The starting design is a 74-residue minibinder with three helices and an arginine-rich tail, set against a DUF86 domain-containing protein from the bacterial candidate phyla. Nothing here is measured: every structure and outcome is computed.

Target: MRVYFLEHIIESIEYIEENIGDATENDFYDDVPMQDAAIRRLQVIGEAVKNLPYEYREQHAEIEWRKASGMRDVIVHEYFTIDLQLVWNVIKNELPRFKNKLEELLRQ

Starting binder: SDEARRELYELVDIADDAVSQRDPKRFRRAVERVVELLEENPELGSDAWSIYIILVALYLKLVSGSGSRRRRRR

The predicted pose of the binder on its target:
Amino acid sequence: MRVYFLEHIIESIEYIEENIGDATENDFYDDVPMQDAAIRRLQVIGEAVKNLPYEYREQHAEIEWRKASGMRDVIVHEYFTIDLQLVWNVIKNELPRFKNKLEELLRQ
Amino acid sequence: SDEARRELYELVDIADDAVSQRDPKRFRRAVERVVELLEENPELGSDAWSIYIILVALYLKLVSGSGSRRRRRR
């Protein structure tokens, strides 16, 4: 059961990576279908992470004030506008780190 | 602390409900409180990665649910 949750999230992250492929940041900004696919998959990932067993959420912290700062980025936009830079940063910087953590948990 | 951790996950639930109710102000307040808790309780940083991903996903759900699908690079 636990392994299933981790594998599901990893597969979802890899789906986004395949969708992006070799695209540059500017390619992403100009490609609405690519943006839509990534955004939809991020919502799937968020739901899956919400369902992770509690013990997986506690296990691996590098305590980083940077993460608290990153959460403020989520609230910056008071208008109903999708922040593509935020989406791109999550895809290129945060998801790979998260995937590495999940893969590490699978090796335990 | 266990109390702070419990409040953290309650705030995530509040944020989720705010998205379901299309209440961006309530969502923002919940996120602001999450940030405050993490700053006051550094030991909760272990949860921060998962919480960040969840909150980004909720933000995208909230914005995608609006009538306007505006996008910006910055």
């Amino acid at each position: 059961m636990r392994v299933y949750f981790l594998e599901h999230i990893i597969e979802s992250i890899e789906y986004i990576e395949e969708n992006i492929g070799d695209a540059t940041e500017n390619d992403f900004y100009d490609d609405v279908p690519m943006q839509d696919a990534a955004i939809r998959r991020l919502q799937v990932i968020g739901e899956a992470v919400k369902n992770l067993p509690y013990e997986y959420r506690e296990q691996h912290a590098e305590i980083e004030w940077r993460k608290a700062s990153g959460m403020r980025d989520v609230i910056v936009h008071e208008y109903f506008t999708i922040d593509l830079q935020l989406v791109w940063n999550v895809i290129k910087n945060e998801l790979p780190r998260f995937k590495n953590k999940l893969e590490e948990l699978l090796r335990q | 602390s266990d109390e702070a951790r419990r409040e953290l996950y309650e705030l995530v639930d509040i944020a989720d409900d705010a998205v379901s109710q299309r209440d961006p102000k309530r969502f923002r307040r919940a996120v602001e409180r999450v940030v405050e808790l993490l700053e006051e309780n550094p030991e909760l940083g272990s949860d921060a990665w998962s919480i960040y991903i969840i909150l980004v996903a909720l933000y995208l759900k909230l914005v995608s649910g609006s009538g306007s699908r505006r996008r910006r690079r910055r």

Binder helix 3 makes most of the contacts, with I54, L55, V56 and L60 against largely nonpolar parts of the target's helices. Helix 2 lies along target M71 to I75, helix 1 reaches target K50 and R57, and the tail runs beside the target loop around I82. Each step mutates the incumbent, the best design so far.

Step 1 puts I to Q at position 53 and I to V at position 54, in helix 3. Binder I53 grazes target I45, V49, L95 and F98, among others, and I54 rests on target V49 and K50. Is the pair affinity-enhancing, affinity-reducing or affinity-neutral?

Prediction: Strongly affinity-reducing, with no reliable placement of the binder. A polar amide in greasy surroundings or a shortened contact could be responsible.

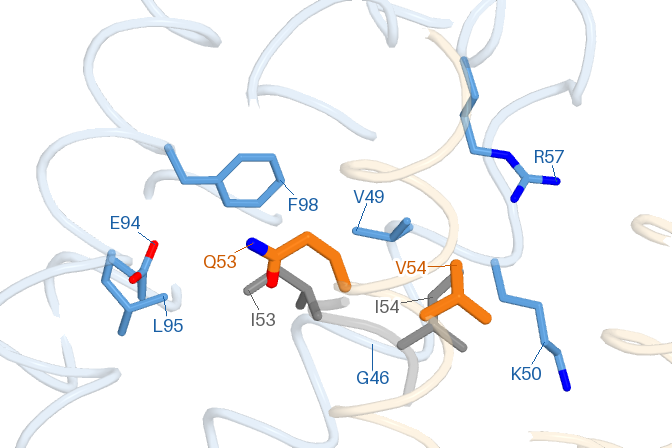
I to Q at position 53 and I to V at position 54 near target V49, K50 and F98, with old side chains gray, new ones orange and target residues blue. In every panel, a dashed line is a polar contact in that particular model; only those that persist from model to model count as bonds in the text.

Step 2 is A to V at position 48, where helix 3 just brushes target M71. Does this reduce the binder's hold?

Prediction: No, the hold is about the same, and the incumbent stays. Valine reaches target K67, and binder I53 settles against target F98. There seems to be room for a little bulk, but no reward.

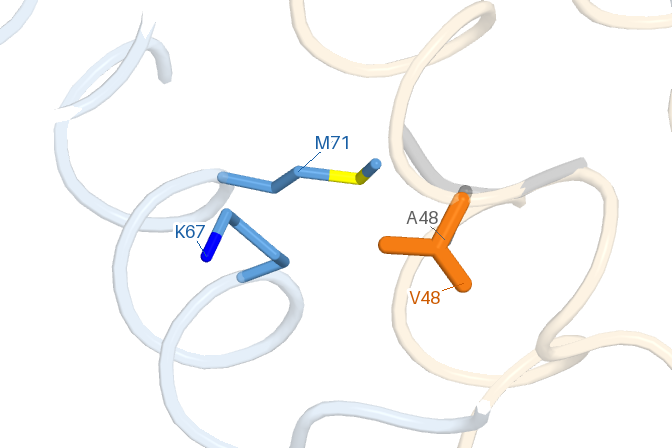
A to V at position 48, with target K67 and M71.

Step 3 combines E to Q at position 39 with A to E at position 57. Binder E39, in helix 2, forms a salt bridge with target R72, while A57, in helix 3, skims target L42, Q43 and G46. Does this improve or spoil binding?

Prediction: It spoils binding badly, leaving no dependable pose. Glutamine cannot form the salt bridge, and glutamate may be too large and charged for the alanine's niche. Their effects cannot be separated.

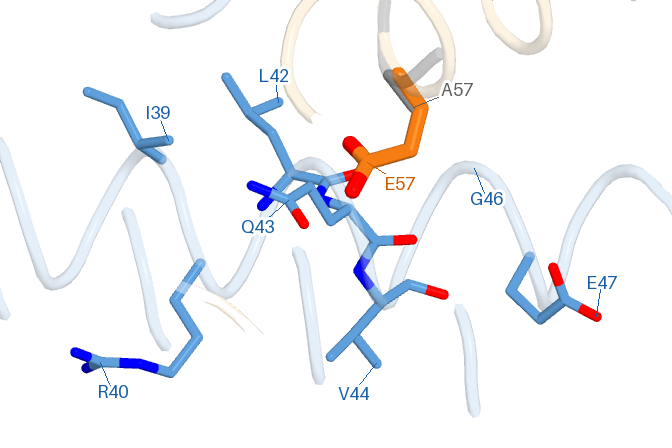
A to E at position 57, laid onto the earlier pose, with target L42, Q43 and G46.

Step 4 is E to F at position 39 alone, again replacing the partner of target R72. How does the variant bind compared with the incumbent?

Prediction: More weakly. Phenylalanine lies against target W65 and S69, and the binder's own R72 pairs with target D83. These gains apparently fail to make up for the glutamate.

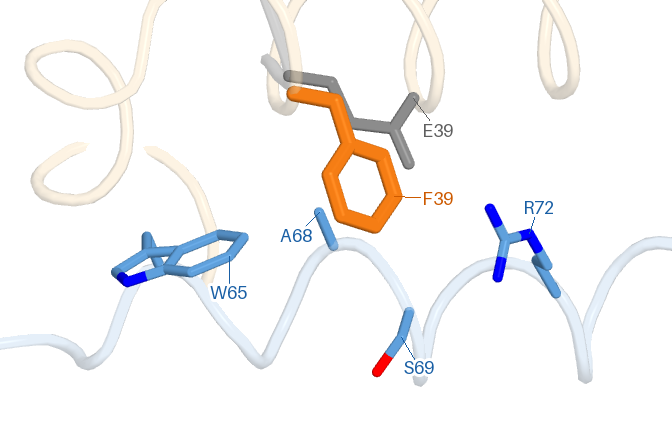
E to F at position 39, with target W65, S69 and R72.

Step 5 makes A to W at position 48 and I to R at position 54. The alanine lightly touches target M71, and the isoleucine covers target V49 and K50. What is the effect on affinity?

Prediction: Strongly affinity-reducing, with no convincing complex. Tryptophan may overfill a space that accepts valine, or arginine may sit poorly beside the positive target K50.

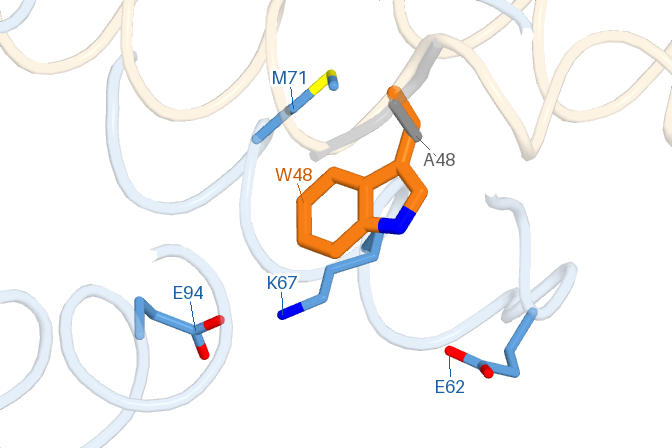
A to W at position 48, laid onto the earlier pose, with target K67, M71 and E94.

Step 6 brings Y to W at position 9 and P to E at position 42. Binder Y9, in helix 1, leans on target R57, while P42, early in helix 3, has no steady partner. Is the hold reduced?

Prediction: No, it becomes firmer, and both mutations are carried forward. W9 still meets target R57, and E42 makes no lasting contact. Binder D13 gains a salt bridge with target K50, R28 reaches target Y79, and D47 approaches the like-charged target E58. A broader ring against arginine or a steadier helix without proline could explain the gain.

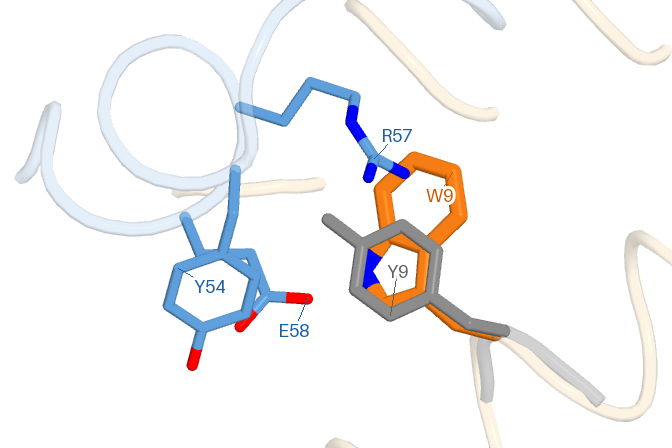
Y to W at position 9, with target Y54, R57 and E58.

Step 7 is V to Y at position 31, where helix 2 rests on target I75. Is binding improved or spoiled?

Prediction: Badly spoiled. Tyrosine hydrogen-bonds to the backbone of target A68 and R72 and contacts M71, R72 and I75. However, binder E32 loses target I75, Y52 loses target M71, and R28 shifts from target Y79 to V76. The large ring probably displaces its neighbours.

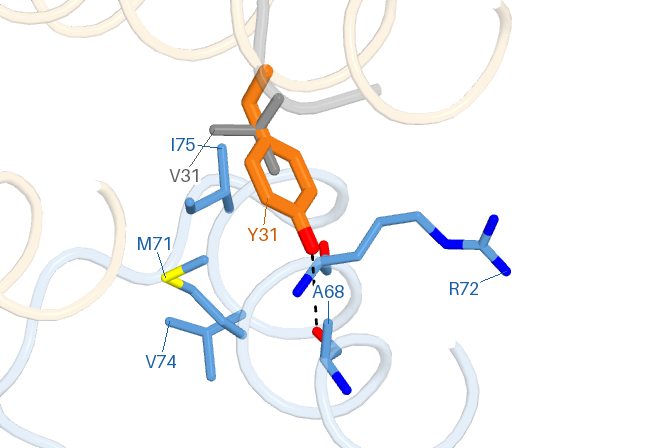
V to Y at position 31, with target A68, M71, R72 and I75.

Step 8 pairs E to R at position 32 with R to Q at position 73. Binder E32, in helix 2, contacts target I75, and R73, in the tail, grazes target Y29. How does this variant compare?

Prediction: It binds more weakly. R32 keeps target I75, Q73 finds no steady partner, and binder S68 loses its hydrogen bond to the backbone of target F80. A looser tail or added positive charge near target R72 may be the cause.

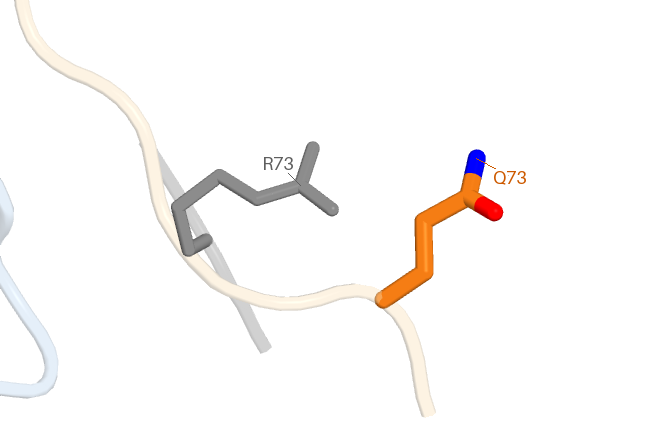
R to Q at position 73, with the old binder laid onto the new pose and no target residue near enough to draw.

Step 9 is L to P at position 60. This helix 3 leucine nestles among target I39, L42, Q43 and V87. Does the mutation enhance affinity, reduce it or do neither?

Prediction: It reduces affinity sharply, and no trustworthy pose emerges. Proline likely both disrupts the helix and leaves a hydrophobic pocket unfilled.

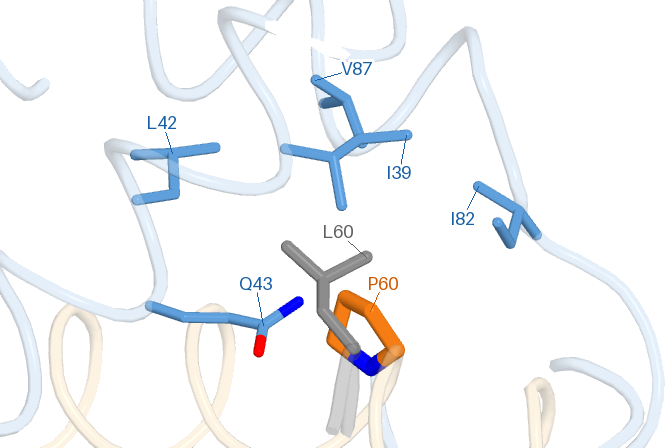
L to P at position 60, laid onto the earlier pose, with target I39, L42, Q43 and V87.

Step 10 is D to N at position 47, in helix 3, where the aspartate lies against the similarly negative target E58. Does the hold weaken?

Prediction: No, it is essentially unaffected, and D47 stays. Asparagine only brushes target R57 and E58. Any repulsion it relieves is probably minor.

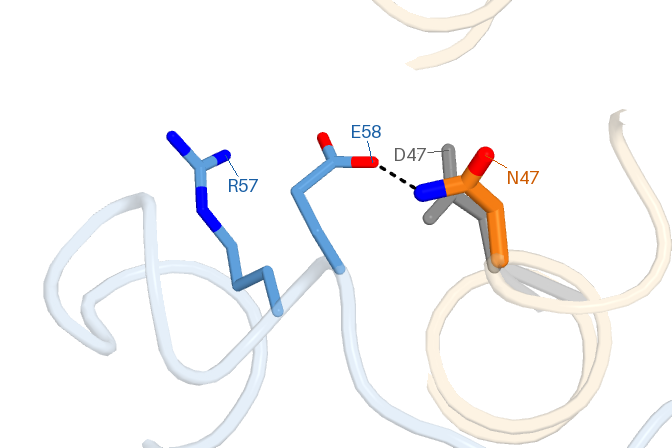
D to N at position 47, with target R57 and E58.

Step 11 makes E to L at position 39 and I to L at position 51. Binder E39 pairs with target R72, and I51, in helix 3, touches target M71. Does this help or harm binding?

Prediction: It harms binding. Neither leucine keeps a steady target contact, and binder L62 loses target Y79. The result fits a preference for glutamate at 39, though position 51 may contribute.

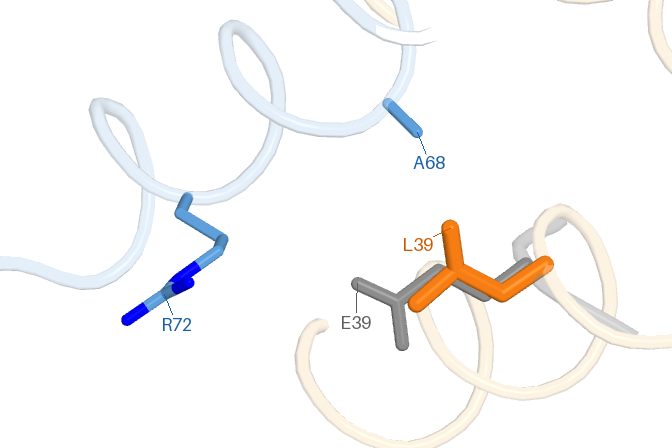
E to L at position 39, with target A68 and R72.

Step 12 is F to L at position 27, where the helix 2 ring lies on target V74 and Y79. How does the variant bind relative to the incumbent?

Prediction: More tightly, so L27 is carried forward. Leucine contacts target I75, binder R28 moves from target Y79 to V76, and binder V31 and E32 reach target R72, although the bridge from binder D13 to target K50 is lost. The smaller side chain plausibly lets helix 2 seat better.

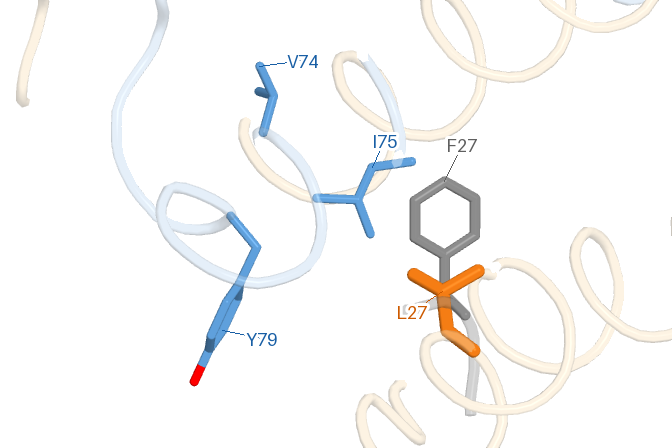
F to L at position 27, with target V74, I75 and Y79.

Step 13 combines W to M at position 49 with Y to R at position 52, in helix 3. Binder W49 contacts target E64 and F98 and hydrogen-bonds to E94, while Y52 lies on target K67, A68, M71 and E94. Is this affinity-enhancing, affinity-reducing or affinity-neutral?

Prediction: Roughly affinity-neutral, so the incumbent stays. M49 touches target F98 and K101. R52 forms salt bridges with target D73 and E94 and hydrogen-bonds to the G70 backbone. Binder D13 regains target K50, but helix 2 gives up several recent contacts, so gains and losses may cancel.

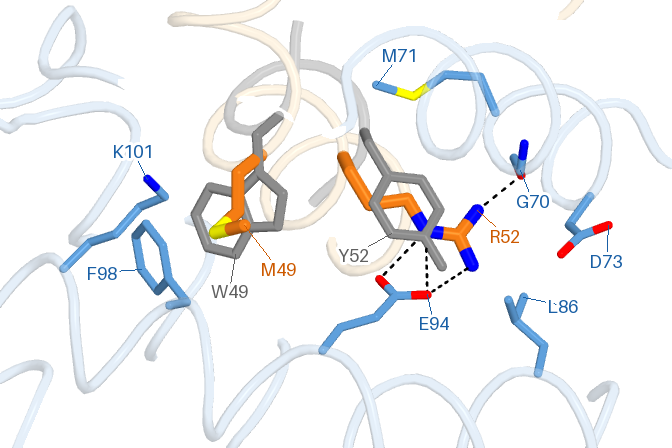
W to M at position 49 and Y to R at position 52, with target G70, D73, E94 and F98.

Step 14 introduces L to V at position 62 and R to L at position 70. Binder L62, in helix 3, touches target Y79, and R70, in the tail, shares a backbone hydrogen bond with target I82. Is the hold reduced?

Prediction: Yes. V62 keeps target Y79, but L70 only skims target F80 and I82, and the backbone bond disappears. Leucine could make that bond too, so the tail has presumably shifted, though neither mutation is tested alone.

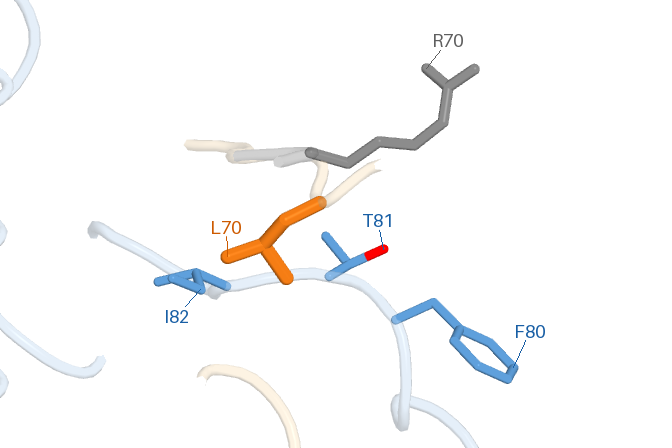
R to L at position 70, with target F80, T81 and I82.

Step 15 is V to S at position 56, where helix 3 presses against target M71 and V90. Does it improve or spoil binding?

Prediction: It spoils binding severely, with no credible docked arrangement. A small, polar serine probably cannot replace valine between these hydrophobic side chains.

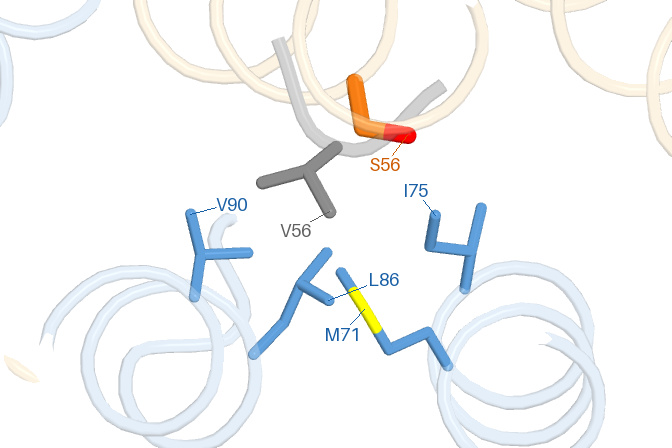
V to S at position 56, with target M71, I75, L86 and V90.

Step 16 makes E to S at position 39 and I to M at position 54. In this incumbent, binder E39 lies against target W65, and I54 still covers target V49 and K50. How does the variant compare?

Prediction: It binds far more weakly. S39 retains target W65, M54 keeps both partners and adds target G46, and binder W49 reaches target R97. These contacts do not explain the drop.

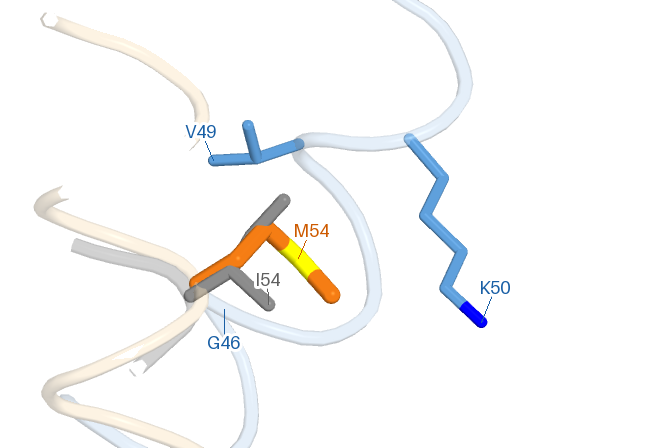
I to M at position 54, with target G46, V49 and K50.

The best design overall comes from step 12 and carries Y to W at position 9, F to L at position 27 and P to E at position 42. It is predicted to bind far better than the start, with a confidently modelled interface.

Final binder: SDEARRELWELVDIADDAVSQRDPKRLRRAVERVVELLEENEELGSDAWSIYIILVALYLKLVSGSGSRRRRRR

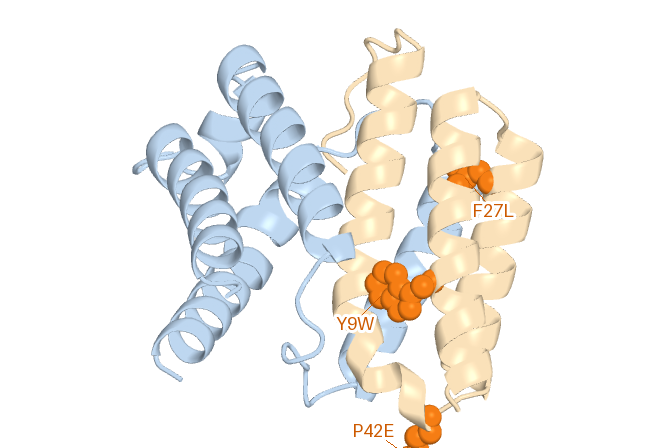
The final complex, with the target pale blue, the binder pale orange and the side chains that differ from the start as orange spheres.

Against this target, the predictions favor an unbroken helix 3 with hydrophobic side chains at its centre: V56 against target M71 and V90, and L60 among target I39, L42 and V87. Serine at 56 and proline at 60 are to be avoided. Binder I54 looks worth keeping, though its replacements all come with a second mutation. Positions 47 and 48 tolerate modest changes, and methionine with arginine can stand in for the aromatics at 49 and 52.

On helix 2, the predictions favor compact aliphatic residues against target I75, with leucine over phenylalanine at 27 and valine over tyrosine at 31. Every variant lacking glutamate at 39 fares worse, although only phenylalanine is tried alone. W9 and E42 are favored as a pair. Finally, the favored designs keep their tail arginines, with backbone hydrogen bonds to target I82 and L84 and, in the final model, salt bridges to target D30, D36 and E78.